On uracil phosphoribosyltransferase from Aeropyrum pernix, the surface covered by this nanobody is a patch of beta strands and neighbouring loops, rich in arginines and tyrosines, with several acidic residues among them.

Target sequence: MVAAVRVIGGETPLARYVLKVLRDRTTGFPEFRRYVRIAGSILAVYIAGELGWVEEEVETPLGAKAKELAPAGPVYLVGILGASLPMVEGFASMMPEARIALVAARRVEEPGRLKIEVYYSRLPRMFDGPAVVLDPMLATGKTVAEAVRLARDRGASKVVIGSIIASRQGVEYISSLYGDTPIYTLALDPELDENYFIVPGLGDAGDRALGVEP

Starting nanobody: EVQLVESGGGLVQPGGSLRLSCAASGYTFSQYDMSWVRQAPGKGLEWIGRITSGGSTDYNPSLKSLVTISRDNSKNTLYLQMNSLRAEDTATYYCAKTYEWEETYEGKTTAWEEYDHWGQGTTVTVSS

Modelled complex:
Amino acid sequence: MVAAVRVIGGETPLARYVLKVLRDRTTGFPEFRRYVRIAGSILAVYIAGELGWVEEEVETPLGAKAKELAPAGPVYLVGILGASLPMVEGFASMMPEARIALVAARRVEEPGRLKIEVYYSRLPRMFDGPAVVLDPMLATGKTVAEAVRLARDRGASKVVIGSIIASRQGVEYISSLYGDTPIYTLALDPELDENYFIVPGLGDAGDRALGVEP
Amino acid sequence: EVQLVESGGGLVQPGGSLRLSCAASGYTFSQYDMSWVRQAPGKGLEWIGRITSGGSTDYNPSLKSLVTISRDNSKNTLYLQMNSLRAEDTATYYCAKTYEWEETYEGKTTAWEEYDHWGQGTTVTVSS
């Protein structure tokens, strides 16, 4: 099974405007952080279709009744600590009752290969609703894959991935492990460099979002 | 509006048994974990146990031989069966809509529960 990839940049010019700001090397960290948050909100609009909804009736100030939708149950956001912080906030602003889980990972010293260790997590014991894994940069896919594994091990029957930019390599890696896990991204870029940065990408999302000068 | 209403409390003799109920409304009961908590007079809250949406249970080790938690999702009702009751089991018993979180750092895990909503409680008095 091959993971479905949905490239939002092909569906709305707003996504491409956000990408223009984020990719531009001259964008300073306050504006970069703002647009990472906006990217998170855009992802929420598109990822909502993967989540469960129920009809609810409401009464307007006019006394009239209307049927609308509400989440069918809990929704969890799993933030990959670092650059995902503004992105998670942006997503949550669209779904304020979403619960926020966190994962932090680091590169583990192992010659000749990239190995990732999750050294910190804050997770529900059971995911009793869909989990949305958020990482601005789906580069090699290794950290995202660990977050997906953690959610699935804790009972998440539905996991969706959201990113700002994904690499082809990262998408292929996720597909090899979790072919039934949809990937939503604003852009899909063709390459990783020798340091595993996405090319053309946007540089180091963490440094640019969190006010750390290069 | 989420509502949780406990019932079944009262006076019981030492060694006796009692079954408490918690009627839930205003949410999809079958999709949420539920917990029982008690508070003895002049004491802090004491966790009794939890039951997941799928029916798995976990209990306070000091109480697990005395209590059984169950649920009937078709009736939106949570139950606490208590047996071999003692004077120290005198307390107000609350049900809560809950879920458990875990924080792991360098392989060390800490857990806690969050409670969205509480019932008003039902009082159990164990006395001769």

All structures and outcomes here are computed predictions, and none has been checked in the lab. Residues are numbered sequentially along each chain, not by an antibody scheme.

At the start, the binder's long CDR3 loop makes most of the contacts. Its backbone hydrogen-bonds to the target's between Tyr119 and Arg125, its Trp101 nestles against the strands, and its acidic side chains pair with target arginines. Each trial makes a substitution in the working design, the best variant so far.

Trial 1, K97Q, ranks slightly worse. The binder's Lys97, in CDR3, sits near the target's Arg99, so a neutral glutamine might be expected to ease repulsion. The variant cannot be placed reliably, however, which leaves the small setback unexplained.

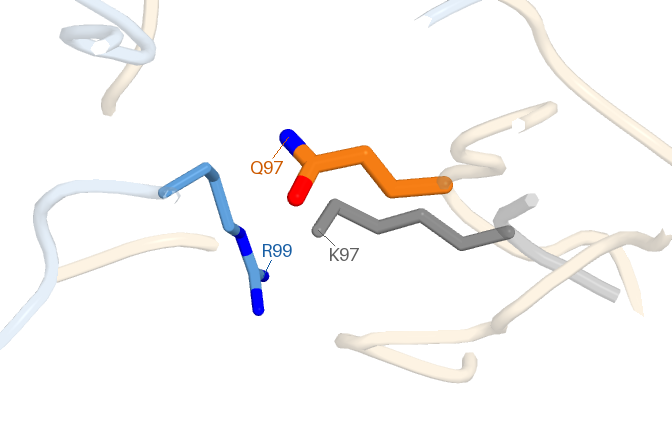
K97Q beside target Arg99, with the old side chain in gray, the new one in orange and the target in blue. Only one of the repeated predictions is pictured each time, with dashes for its possible hydrogen bonds; the discussion ignores those that don't recur across predictions.

In trial 2, K97S leaves predicted binding essentially unchanged. Serine removes the positive charge near target Arg99 but finds no lasting contact of its own. Relieving that repulsion apparently achieves little by itself, and Lys97 stays.

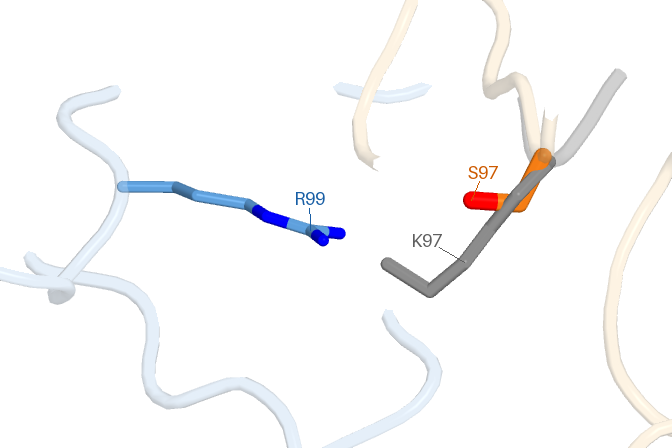
K97S, shown with target Arg99.

Trial 3, E102W, comes out behind in the prediction. The binder's Glu102, in CDR3, forms a backbone hydrogen bond with target Leu123 and a salt bridge with target Arg154. Tryptophan gives up the charge and adds bulk. Either could matter, but the modelled arrangement is too uncertain to say.

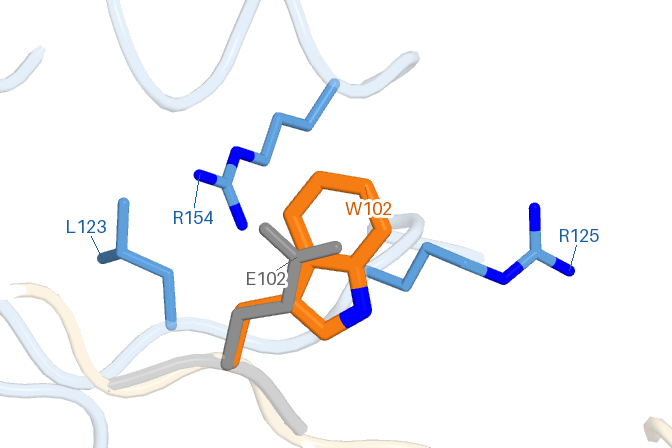
E102W with target Leu123, Arg125 and Arg154.

With K97R in trial 4, predicted binding is greatly improved. Where lysine merely sat near a like charge, arginine forms a salt bridge with the target's Glu97. Its longer reach and broad guanidinium group probably allow a pairing that lysine misses. Elsewhere, binder Gln31 and Tyr32 settle against target Gly73, and binder Glu114 pairs with target Arg99, although binder Tyr105 leaves target Tyr119. K97R enters the working design.

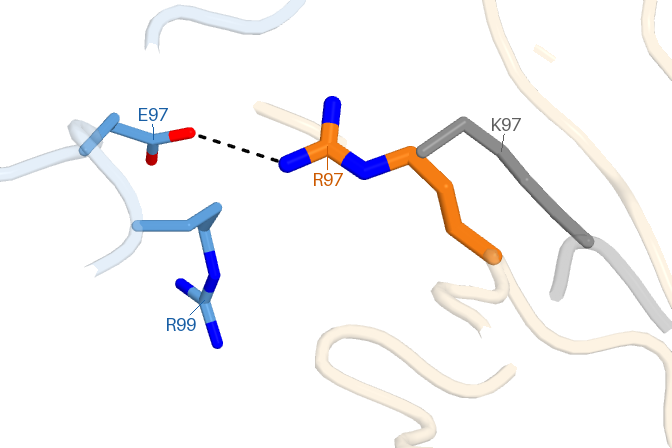
K97R alongside the target's Glu97 and Arg99.

Trial 5 makes Q31N in CDR1 and ranks about the same. Glutamine rests against target Gly73, whereas the shorter asparagine hydrogen-bonds to the backbone of target Ala72. Binder Thr28 and Tyr32 also gain hydrogen bonds to this loop, yet the additions bring no clear benefit, and Gln31 remains.

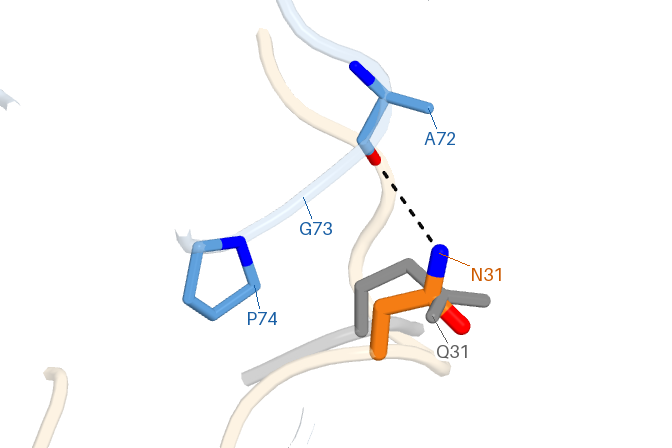
Q31N with target Ala72, Gly73 and Pro74.

Predicted binding is reduced by T104S in trial 6. Both residues make the same backbone hydrogen bond from CDR3 to target Ser121, so that contact does not explain the drop. Beta-branched threonine favors an extended backbone and may hold the loop in shape better. Farther away, binder Gln31 and Tyr32 lose touch with target Gly73, while binder Asp33 gains a salt bridge with target Arg125.

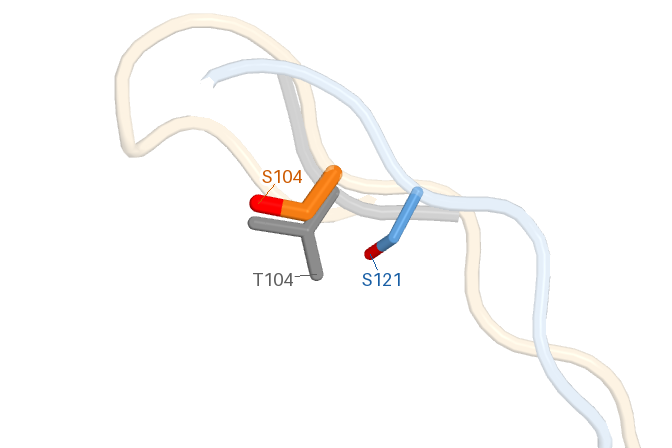
T104S next to target Ser121.

Trial 7, Q31T, ranks worse. In place of glutamine's contact with target Gly73, threonine only grazes that residue, Pro74 and Asp128. The salt bridge from binder Arg97 to target Glu97 also disappears, as does some packing by binder Tyr32 and Tyr99. A branch so near the backbone may fit poorly here and disturb the neighbours.

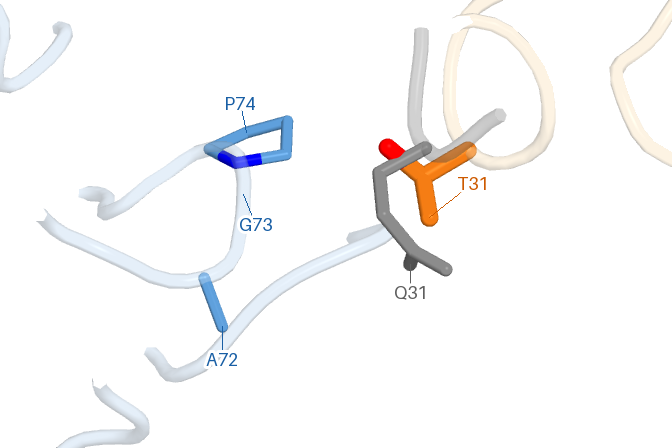
Q31T, shown with target Ala72, Gly73 and Pro74.

In trial 8, Q31S comes out ahead in the prediction. Serine trades glutamine's contact with target Gly73 for a hydrogen bond to the backbone of target Ala72. Asparagine reached that backbone too without a benefit, so the bond alone is an incomplete explanation, and serine's small, unbranched shape may suit the loop better. Q31S joins K97R in the working design.

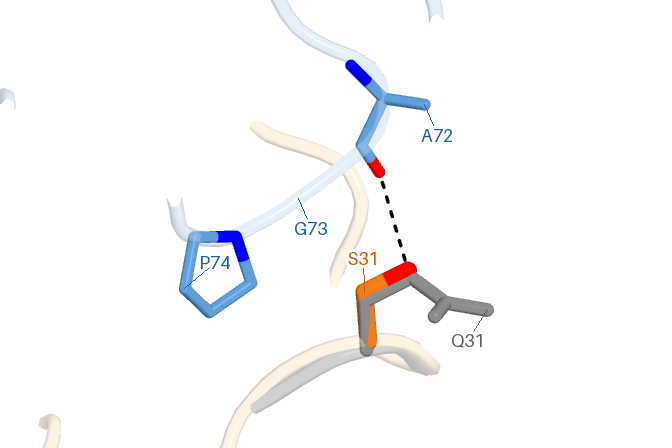
Q31S beside the target's Ala72, Gly73 and Pro74.

Trial 9, E102D, makes no appreciable difference to predicted binding. Aspartate keeps the backbone bond to target Leu123 and the salt bridge to Arg154. It also pairs with target Arg125, but binder Glu100 loses its own bridge to that arginine. The exchange looks roughly even, and Glu102 is retained.

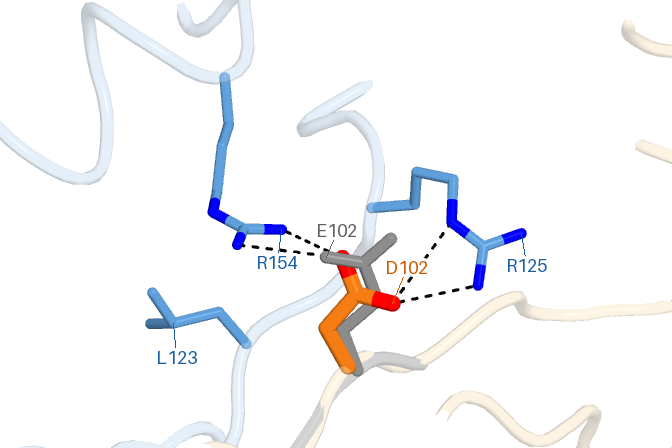
E102D among target Leu123, Arg125 and Arg154.

D33H, in trial 10, ranks about level with the working design. The binder's Asp33, in CDR1, lies near another negative charge, the target's Asp128. Histidine replaces that mismatch with a hydrogen bond, which looks helpful but does not move the ranking, so it is not kept.

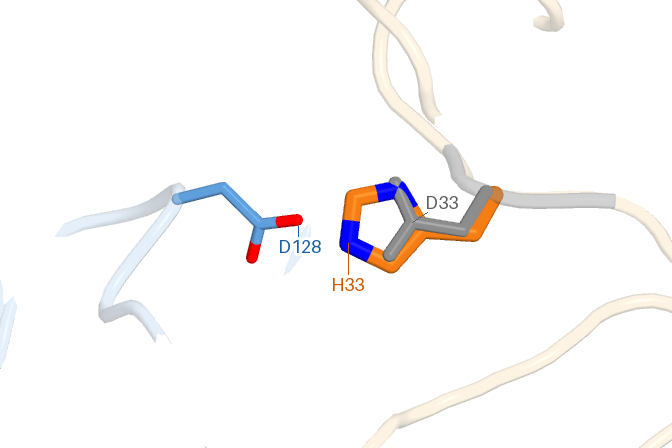
D33H with target Asp128.

In trial 11, R97T sharply reduces predicted binding. Short, neutral threonine cannot replace arginine's salt bridge with target Glu97 and makes no consistent target contact. Binder Ser31 and Tyr32 also lose their respective holds on target Ala72 and Gly73, suggesting that Arg97 helps seat CDR1. New contacts to target Arg99 and Arg122 do not compensate.

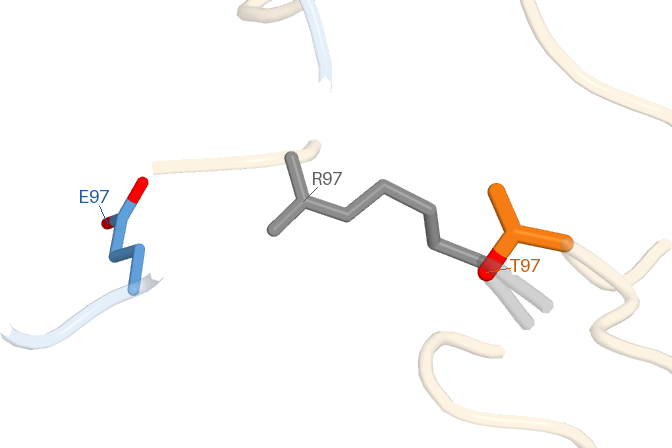
R97T next to the target's Glu97.

Trial 12, D33R, ranks better. Reversing the charge turns the likely repulsion from target Asp128 into a salt bridge. Since the mostly neutral histidine made little difference, a full positive charge, perhaps helped by greater reach, seems to be what counts. The working design now carries D33R along with Q31S and K97R.

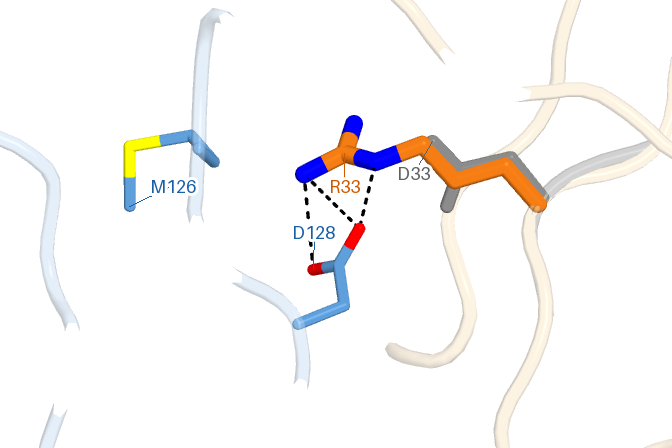
D33R alongside target Met126 and Asp128.

Predicted binding is about unchanged by H117R in trial 13. At the end of CDR3, histidine only brushes target Glu97, while arginine forms a salt bridge with it. That glutamate already has binder Arg97 as a partner, though, and binder Glu100 and Glu102 lose their bridges to target Arg125. Gains and losses may cancel, and His117 stays.

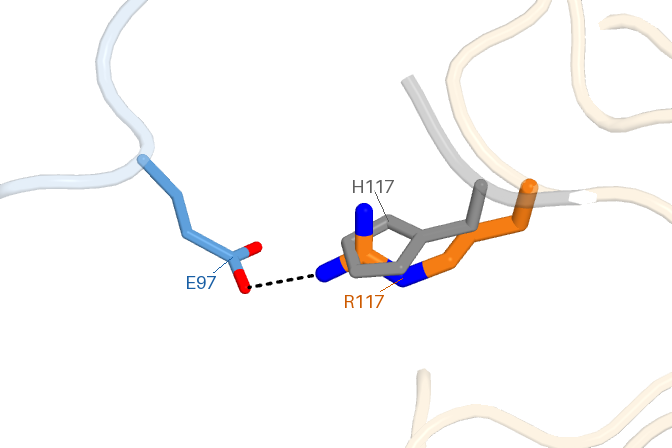
H117R, shown with target Glu97.

Trial 14, E102L, falls slightly behind in the prediction. Leucine preserves the backbone bond to target Leu123 and lies against target Arg125 and Arg154, but cannot form glutamate's salt bridges with them. Contact with the arginines' long side chains may soften the cost of losing the charge.

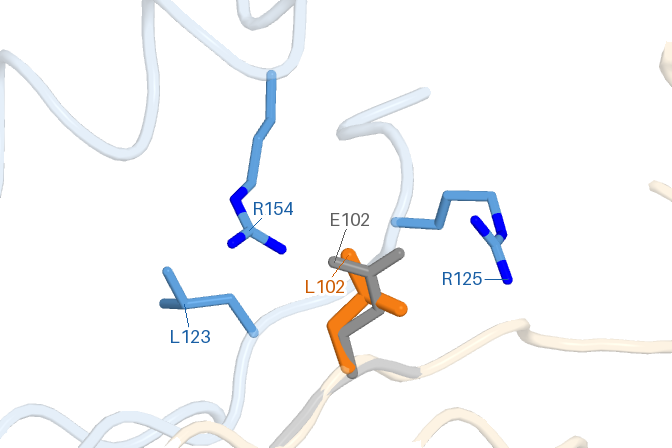
E102L with the target's Leu123, Arg125 and Arg154.

The best design overall is the one from trial 12, combining Q31S, D33R and K97R. It ranks far better than the start, and its interface is modelled with confidence.

Its sequence is: EVQLVESGGGLVQPGGSLRLSCAASGYTFSSYRMSWVRQAPGKGLEWIGRITSGGSTDYNPSLKSLVTISRDNSKNTLYLQMNSLRAEDTATYYCARTYEWEETYEGKTTAWEEYDHWGQGTTVTVSS

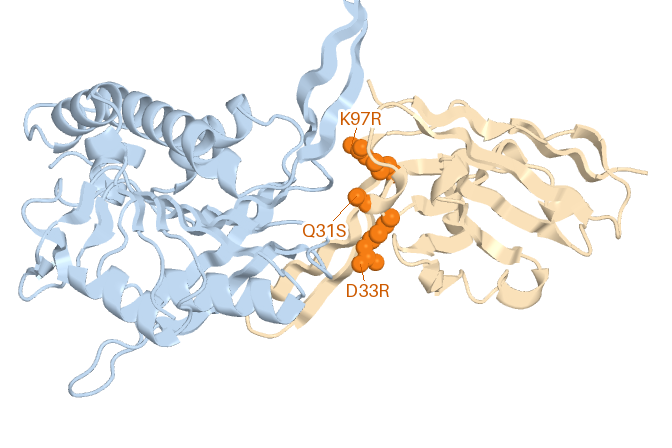
The whole final complex, with the target in pale blue, the binder in pale orange and the side chains that differ from the start as orange spheres.

Against this target, the predictions favor a CDR3 whose backbone pairs with the target's through binder positions 100, 102, 104 and 106. Acidic side chains at binder positions 100, 102, 106, 114 and 116 meet target arginines, while binder Tyr32, Tyr99, Trp101, Tyr105 and Trp112 supply aromatic packing. Of these, only position 102 was varied, and it accepts glutamate or aspartate about equally. The roles of the rest are inferred from modelled contacts.

The target's acidic spots call for the opposite charge. Arginine at binder position 97, facing target Glu97, is the strongest predicted preference, and lysine is no substitute. Arginine at binder position 33 suits target Asp128, whereas another at position 117 adds no clear benefit. Beside the target's Ala72 loop, a small serine does best among the residues tried at binder position 31.

The predictions argue most strongly against giving up the binder's Arg97. They also disfavor threonine at position 31, serine in place of Thr104, and a hydrophobic replacement for the acid at position 102, mildly for leucine and more plainly for tryptophan.